The target is Lin0147 from Streptococcus, with the sequence: MTHRIYQMSFKSVFEALIAKAERKERTAQEVFQLTSWLTGYSLQEIKDIQNSNMSYGDFFKNAPELNPKRVNVTGKICGVQIETIENPIMQDIRCLDRLVDWLARGKSLKDIFEKYDF

The starting design is a 93-residue minibinder: SEKAVLRALLEAFRLAEDTDEGEEKVIAIINKHAGKLESVLEKVIAKYPDKVSDAVKKVAKLIGAGNAEEALKVMFIQIDNDDLEIMKGYANQ

Computed backbone of the complex, before any changes:
Amino acid sequence: MTHRIYQMSFKSVFEALIAKAERKERTAQEVFQLTSWLTGYSLQEIKDIQNSNMSYGDFFKNAPELNPKRVNVTGKICGVQIETIENPIMQDIRCLDRLVDWLARGKSLKDIFEKYDF
Amino acid sequence: SEKAVLRALLEAFRLAEDTDEGEEKVIAIINKHAGKLESVLEKVIAKYPDKVSDAVKKVAKLIGAGNAEEALKVMFIQIDNDDLEIMKGYANQ
């Protein structure tokens, strides 16, 4: 893994992701739930990993069960259609960004899950 | 022009999602055009002070300080879609 984001700590990147949601008056708990849905980590496992030195790349590489319905998550993040990303770890990273972007735009968890968990 | 340099940066950033070569292109553009990029980003911040996030301000400051590596990291983790839409809109006016 050579992309710079993979080597950054999970703690620092995840805090930035939460901050994006909180800027739009969403909660860290909602970001935790989206992350759990995507990766199969429990909420407690995510909290434990926040207190560790795990890299962001290794967080996704070691995910207990990446949700197979994540293939339904499409659209643009940073000007890129996430479904076209070739590197699977980068694709999963941006999948989480896309889910949090929906949250930040005002969609409830119920609406997001109805859109993708079918 | 400084808008053209901003457009080139945003296109290179888009490519950086998939390739290490794209990441290096972003760093090369920042290092080559730091003055123009700092100037145009400061203009974006001045025009849209209530809409751009602090991440855009951090990027401009890091570019001005010659810290292209850290600027790229902030772009990956702190820049959101609203920030990108504002920068693209400005660059294409």
């Amino acid at each position: 893994m050579t992309h710079r984001i993979y080597q950054m700590s999970f703690k620092s990147v995840f805090e930035a992701l939460i901050a994006k949601a909180e800027r739009k008056e969403r909660t860290a708990q909602e970001v935790f739930q989206l992350t759990s849905w995507l990766t199969g980590y429990s909420l407690q496992e995510i909290k434990d990993i926040q207190n560790s030195n795990m890299s962001y790349g290794d967080f996704f590489k070691n995910a207990p069960e990446l949700n197979p319905k994540r293939v339904n998550v499409t659209g643009k993040i940073c000007g890129v259609q996430i479904e076209t990303i070739e590197n699977p770890i980068m694709q999963d990273i941006r999948c989480l960004d896309r889910l949090v972007d929906w949250l930040a735009r005002g969609k409830s968890l119920k609406d997001i899950f109805e859109k993708y968990d079918f | 022009s400084e808008k053209a340099v901003l457009r080139a940066l945003l296109e290179a950033f888009r490519l950086a999602e998939d390739t290490d070569e794209g990441e290096e292109k972003v760093i090369a553009i920042i290092n080559k055009h730091a003055g123009k990029l700092e100037s145009v980003l400061e203009k974006v911040i001045a025009k849209y002070p209530d809409k751009v996030s602090d991440a855009v301000k951090k990027v401009a400051k890091l570019i001005g300080a010659g810290n292209a590596e850290e600027a790229l990291k902030v772009m990956f983790i702190q820049i959101d879609n609203d920030d990108l839409e504002i920068m693209k809109g400005y660059a294409n006016q």

The site on the target is rich in positive charge, with Arg4, Lys20, Arg23, Lys24 and Arg94 projecting from helices. It also offers a nonpolar patch around Ile5, Met8 and Val13, and a loop running from Ile77 to Val80. All structures and effects on binding here are computational judgments from a predicted interface, not measurements. Each step makes one replacement in the incumbent, the best binder so far.

The first step changes aspartate 80 to methionine. The aspartate, in a binder loop, rests against target Lys20 and forms a salt bridge with Arg23. From what the model says, the replacement likely diminishes binding. The variant cannot be placed reliably on the target, but losing the negative charge is a plausible cause.

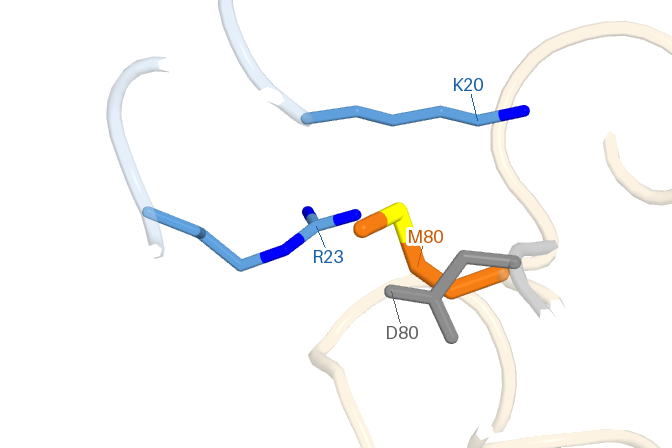
Aspartate 80 to methionine, overlaid on the incumbent's pose, with the old side chain gray, the new one orange, and target Lys20 and Arg23 blue. These views use one predicted model apiece and draw its polar contacts as dashes; the text goes by what most predictions agree on, which may be fewer bonds.

In the binder's first helix, the next step changes aspartate 18 to methionine. The aspartate touches target Ile85 and hydrogen-bonds to the backbone of Glu86. The predicted grip on the target tightens, and this variant becomes the incumbent. Met18 lies against target Val80 and bonds to Glu86 backbone to backbone, while binder Thr19 and Phe76 gain contacts with target Glu86 and Met90, respectively. Methionine probably helps by covering nonpolar surface while the main chain supplies the hydrogen bond.

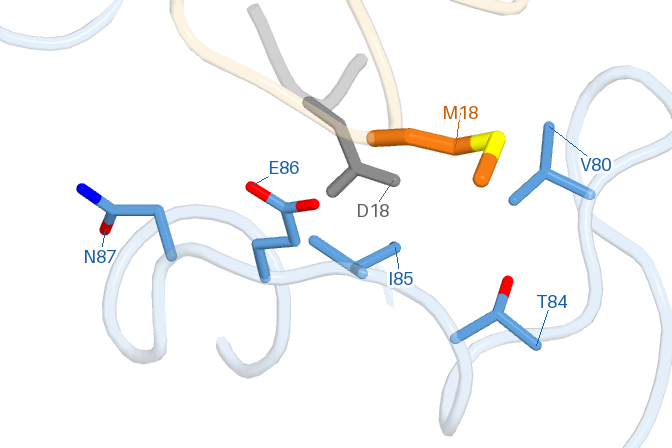
Aspartate 18 to methionine, with target Val80, Ile85 and Glu86.

Changing aspartate 54 to tyrosine alters a third-helix position with no lasting target contact. The binder is expected to bind about as tightly as before. Tyrosine finds no steady partner either, and although a few contacts lapse elsewhere, the position appears to matter little. The incumbent stays.

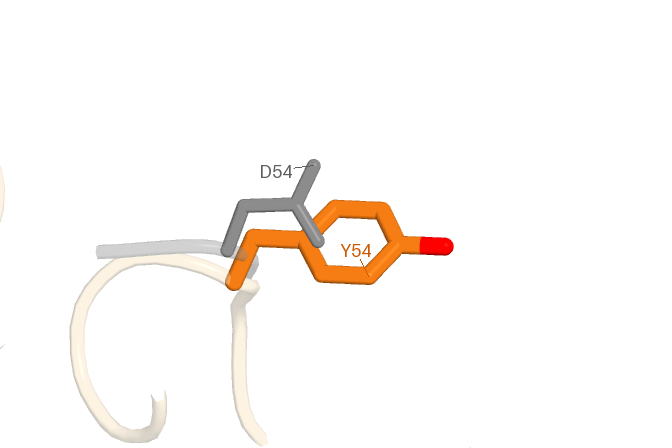
Aspartate 54 to tyrosine, with no target residue near enough to show.

In the fifth helix, where Leu84 touches target Cys78, the next replacement is leucine 84 to phenylalanine. The result is a large predicted improvement in binding, and Phe84 is carried forward. Its ring covers both Cys78 and Gly79 of the target, and binder Arg14 gains a hydrogen bond to the Gly79 backbone. Glycine leaves the main chain exposed, which likely suits a flat aromatic face.

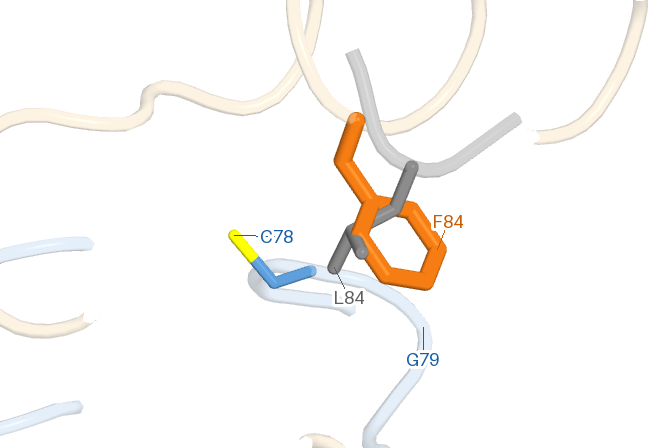
Leucine 84 to phenylalanine, with target Cys78 and Gly79.

Next comes glutamate 23 to proline, in the second helix. The glutamate lies against target His3 and holds Arg4 by both a salt bridge and a hydrogen bond to its backbone. According to the model, this likely weakens binding. Proline only grazes Arg4, and several binder contacts with target Gly79 and Glu86 disappear. The probable reason is that proline can replace neither polar bond.

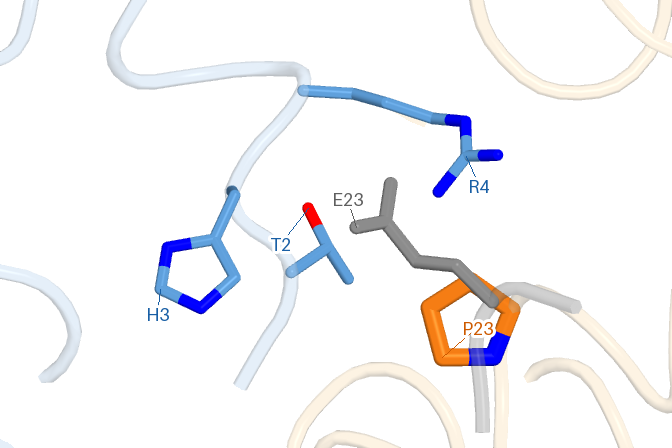
Glutamate 23 to proline, with target Thr2, His3 and Arg4.

The following step changes glutamine 78 to arginine, at a fourth-helix position whose backbone hydrogen-bonds to target Arg23. The modelled grip neither tightens nor loosens appreciably, so glutamine stays. Arg78 loses that bond and merely brushes target Ala16 and Lys20, suggesting that the bond is dispensable.

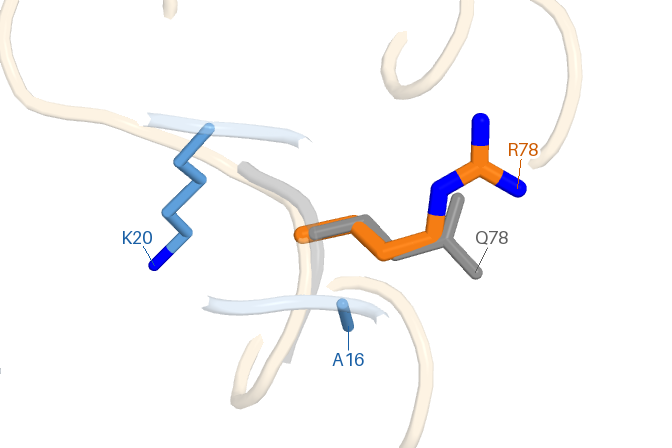
Glutamine 78 to arginine, with target Ala16 and Lys20.

Changing serine 53 to glutamate puts a charge on a loop residue that leans against target Arg23. The binder is expected to bind less tightly. Glu53 forms a salt bridge with target Lys24, but binder Ile77 loses contact with target Ile5 and Ala16. The new ion pair may come at the expense of the fit elsewhere.

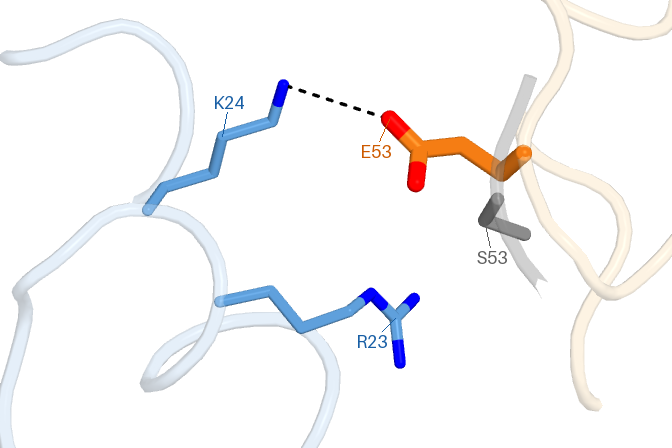
Serine 53 to glutamate, with target Arg23 and Lys24.

Binder Glu69, in the fourth helix, forms a salt bridge with target Arg4. Change glutamate 69 to glutamine, and what follows is a predicted decline in binding. The amide still hydrogen-bonds to Arg4, but the ion pair is gone, as is the one from binder Glu24. Since the two side chains are nearly the same size, charge is the likely difference.

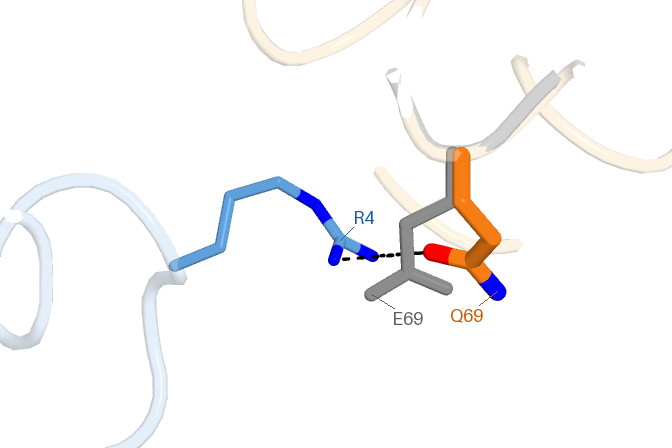
Glutamate 69 to glutamine, with target Arg4.

Changing glutamate 69 to arginine reverses the charge on the binder's side of the same salt bridge. The model indicates that binding likely diminishes greatly. Arg69 sits close to target Arg4, and binder residues 18 to 20 lose contacts with target Glu86 and Asn87. Repulsion probably compounds the loss of attraction.

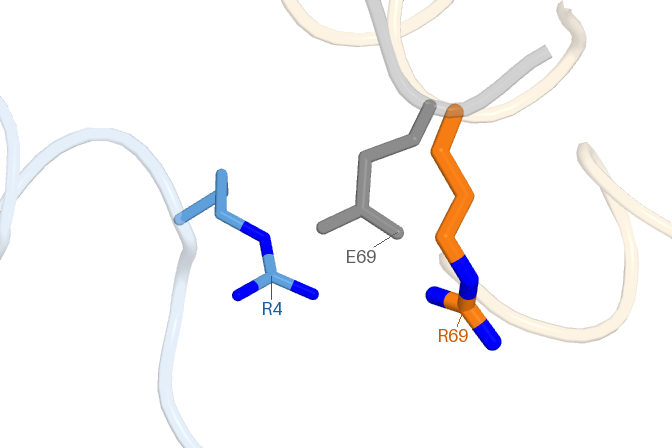
Glutamate 69 to arginine, with target Arg4.

The next step changes phenylalanine 84 to arginine, replacing the ring that covers target Cys78 and Gly79. The computed grip loosens sharply. Arginine keeps only the Cys78 contact, while binder Phe13 leaves that cysteine and Arg14 loses its hydrogen bond to the same loop. A flexible, charged chain seems a poor substitute for a broad nonpolar face.

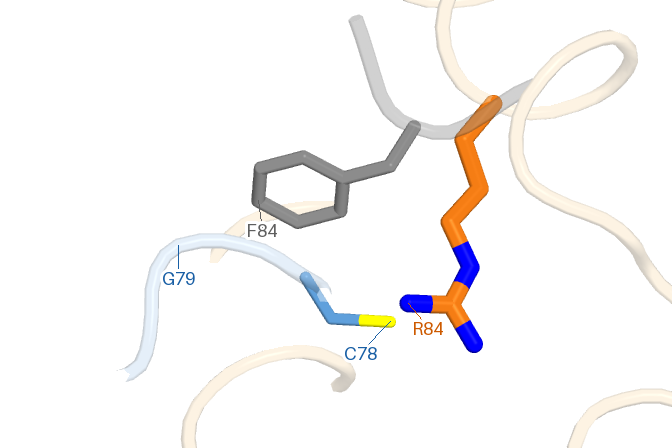
Phenylalanine 84 to arginine, with target Cys78 and Gly79.

In the second helix, isoleucine 27 to methionine alters a residue that scarcely reaches target Arg4. With this replacement, weaker binding is expected. Methionine is just as marginal a contact, and elsewhere a hydrogen bond to target Asn87 is lost as one to His3 appears. These contacts do not clearly explain the result.

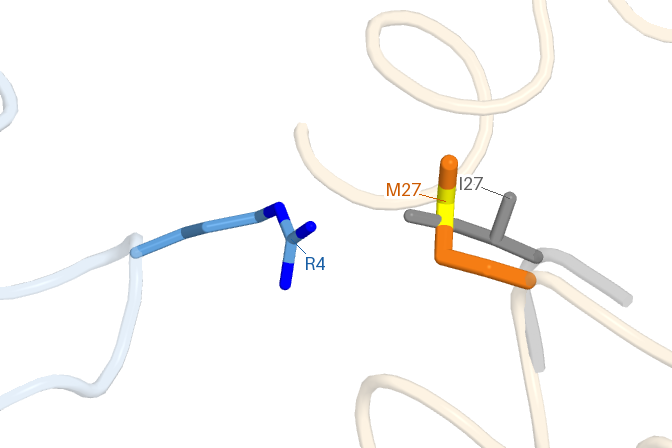
Isoleucine 27 to methionine, with target Arg4.

Another step at the salt bridge to target Arg4 changes glutamate 69 to tyrosine. It brings a steep decline in predicted binding. The ring rests against Arg4, and contacts with target Glu86 and Asn87 are lost. Added bulk apparently cannot stand in for negative charge.

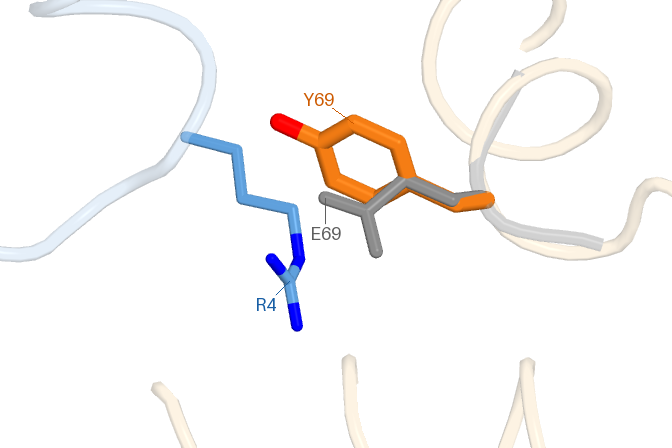
Glutamate 69 to tyrosine, with target Arg4.

Further along the fourth helix comes isoleucine 77 to threonine. The isoleucine sits on target Ile5, Met8, Val13 and Ala16. From what the model says, the replacement likely enhances binding, and the variant becomes the incumbent. Threonine keeps all those contacts but Ala16, and its backbone hydrogen-bonds to target Lys20. The backbones of binder Ala16 and Thr19 also bond to target His3. The smaller side chain may let the main chain settle into a better position.

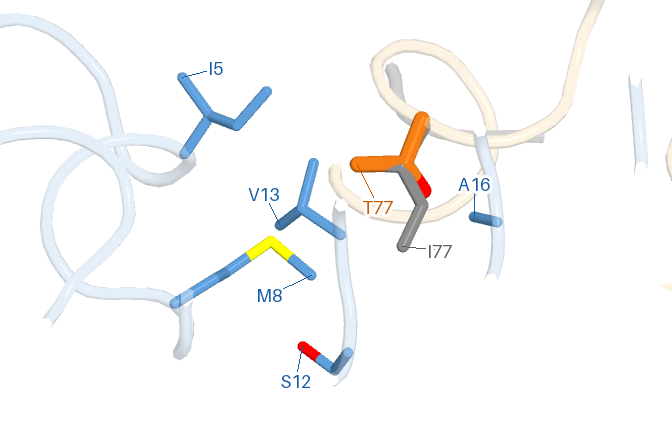
Isoleucine 77 to threonine, with target Ile5, Met8, Val13 and Ala16.

Next door, glutamine 78 to aspartate revisits the residue whose backbone bonds to target Arg23. The predicted grip loosens. That bond survives, and the small contact changes elsewhere offer no clear explanation.

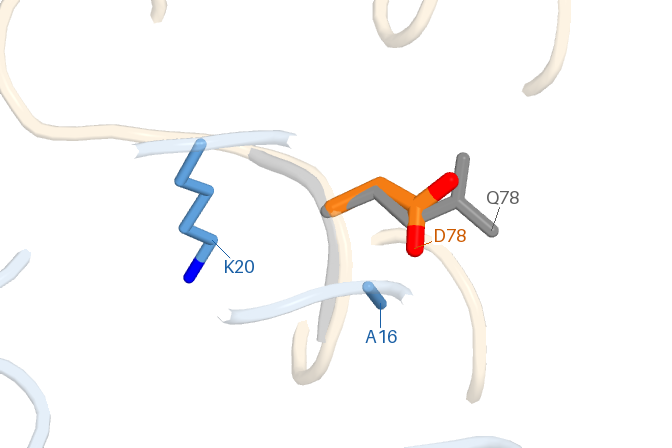
Glutamine 78 to aspartate, with target Ala16 and Lys20.

Changing glutamine 78 to valine places a branched side chain at the same backbone contact. The binder is expected to bind far less tightly. Valine only skims target Ala16, Lys20 and Arg23, and binder Asp83 loses its salt bridge to Arg23. Valine and aspartate both favor helices less than glutamine and arginine do, so local backbone shape could account for all the results at this position.

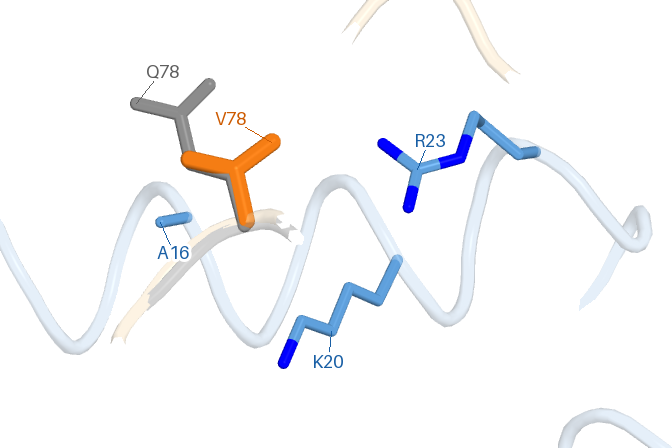
Glutamine 78 to valine, with target Ala16, Lys20 and Arg23.

In the incumbent, loop residue Asp80 still pairs with target Arg23. Change aspartate 80 to proline, and the outcome is a large fall in predicted binding. No trustworthy bound arrangement emerges. Like methionine, proline removes the charge, and its rigid ring may also distort the loop.

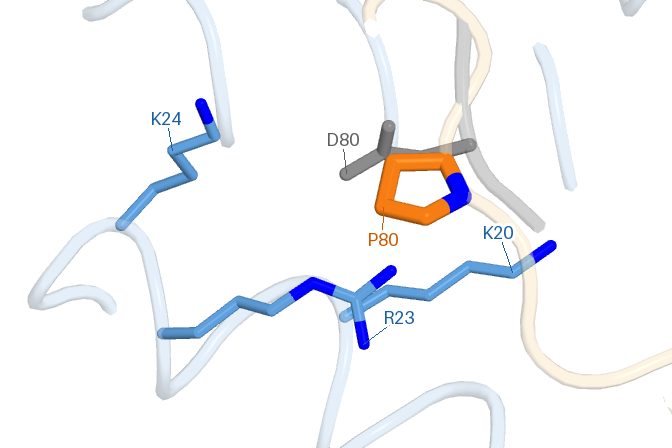
Aspartate 80 to proline, overlaid on the incumbent's pose, with target Lys20, Arg23 and Lys24.

The next replacement is threonine 19 to lysine. This loop threonine touches target Glu86 and bonds through its backbone to target His3. By the model's account, binding likely weakens. Lysine hardly reaches Glu86 and forms no salt bridge, while binder residues 16 and 19 lose their bonds to His3. The compact threonine probably supports this loop's fit better.

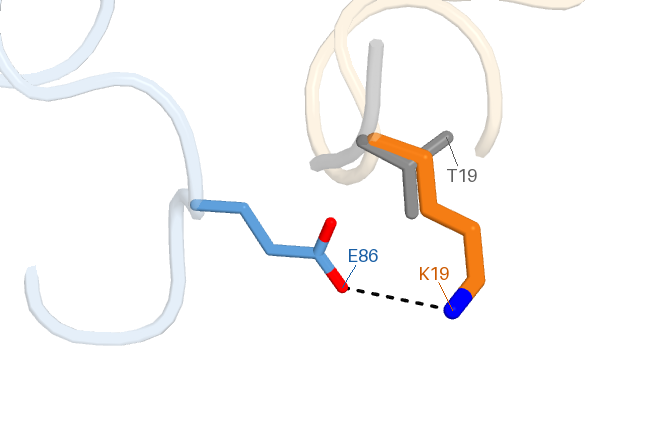
Threonine 19 to lysine, with target Glu86.

In the first helix, glutamate 17 to tyrosine replaces a residue that lies against target Val80 and forms a salt bridge with Arg94. The variant's modelled grip loosens. Tyrosine additionally reaches target Ile77 and Cys78 and hydrogen-bonds to Asp97, but the salt bridge is lost, along with backbone bonds from binder Met18 and Thr19. Those losses appear to outweigh the broader contact.

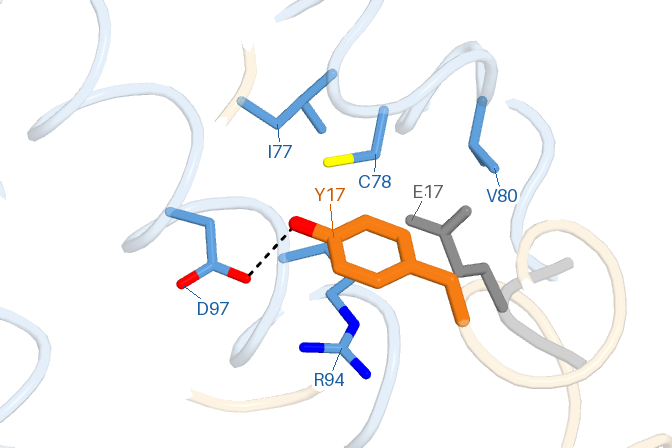
Glutamate 17 to tyrosine, with target Ile77, Cys78, Val80, Arg94 and Asp97.

The best design of the series carries Met18, Thr77 and Phe84, and is predicted to bind far better than the start, with a confidently modelled interface. Its sequence is: SEKAVLRALLEAFRLAEMTDEGEEKVIAIINKHAGKLESVLEKVIAKYPDKVSDAVKKVAKLIGAGNAEEALKVMFTQIDNDDFEIMKGYANQ

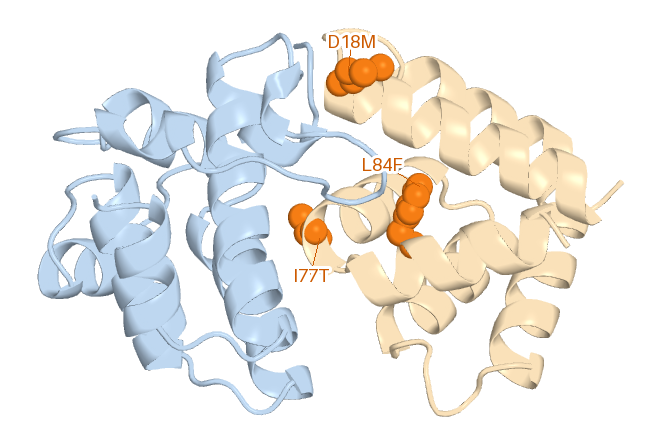
The final complex, with the target pale blue, the binder pale orange, and side chains that differ from the start as orange spheres.

The predictions favor a binder that meets this target's positive charges with acidic side chains: Glu23 and Glu69 at target Arg4, Glu17 at target Arg94, and Asp80 at target Arg23. Binder Glu24, Asp82 and Asp83 add salt bridges, though none is varied here. Along target Cys78 to Val80, the preference is for nonpolar cover, with an aromatic ring at binder position 84 and methionine at 18. Compact threonines suit binder positions 19 and 77, and a helix-friendly residue suits 78. The predictions argue against neutralizing or reversing the interface acids, placing proline at 23 or 80, or putting arginine at 84. They also caution against adding a salt bridge or a larger side chain where it displaces contacts already in place.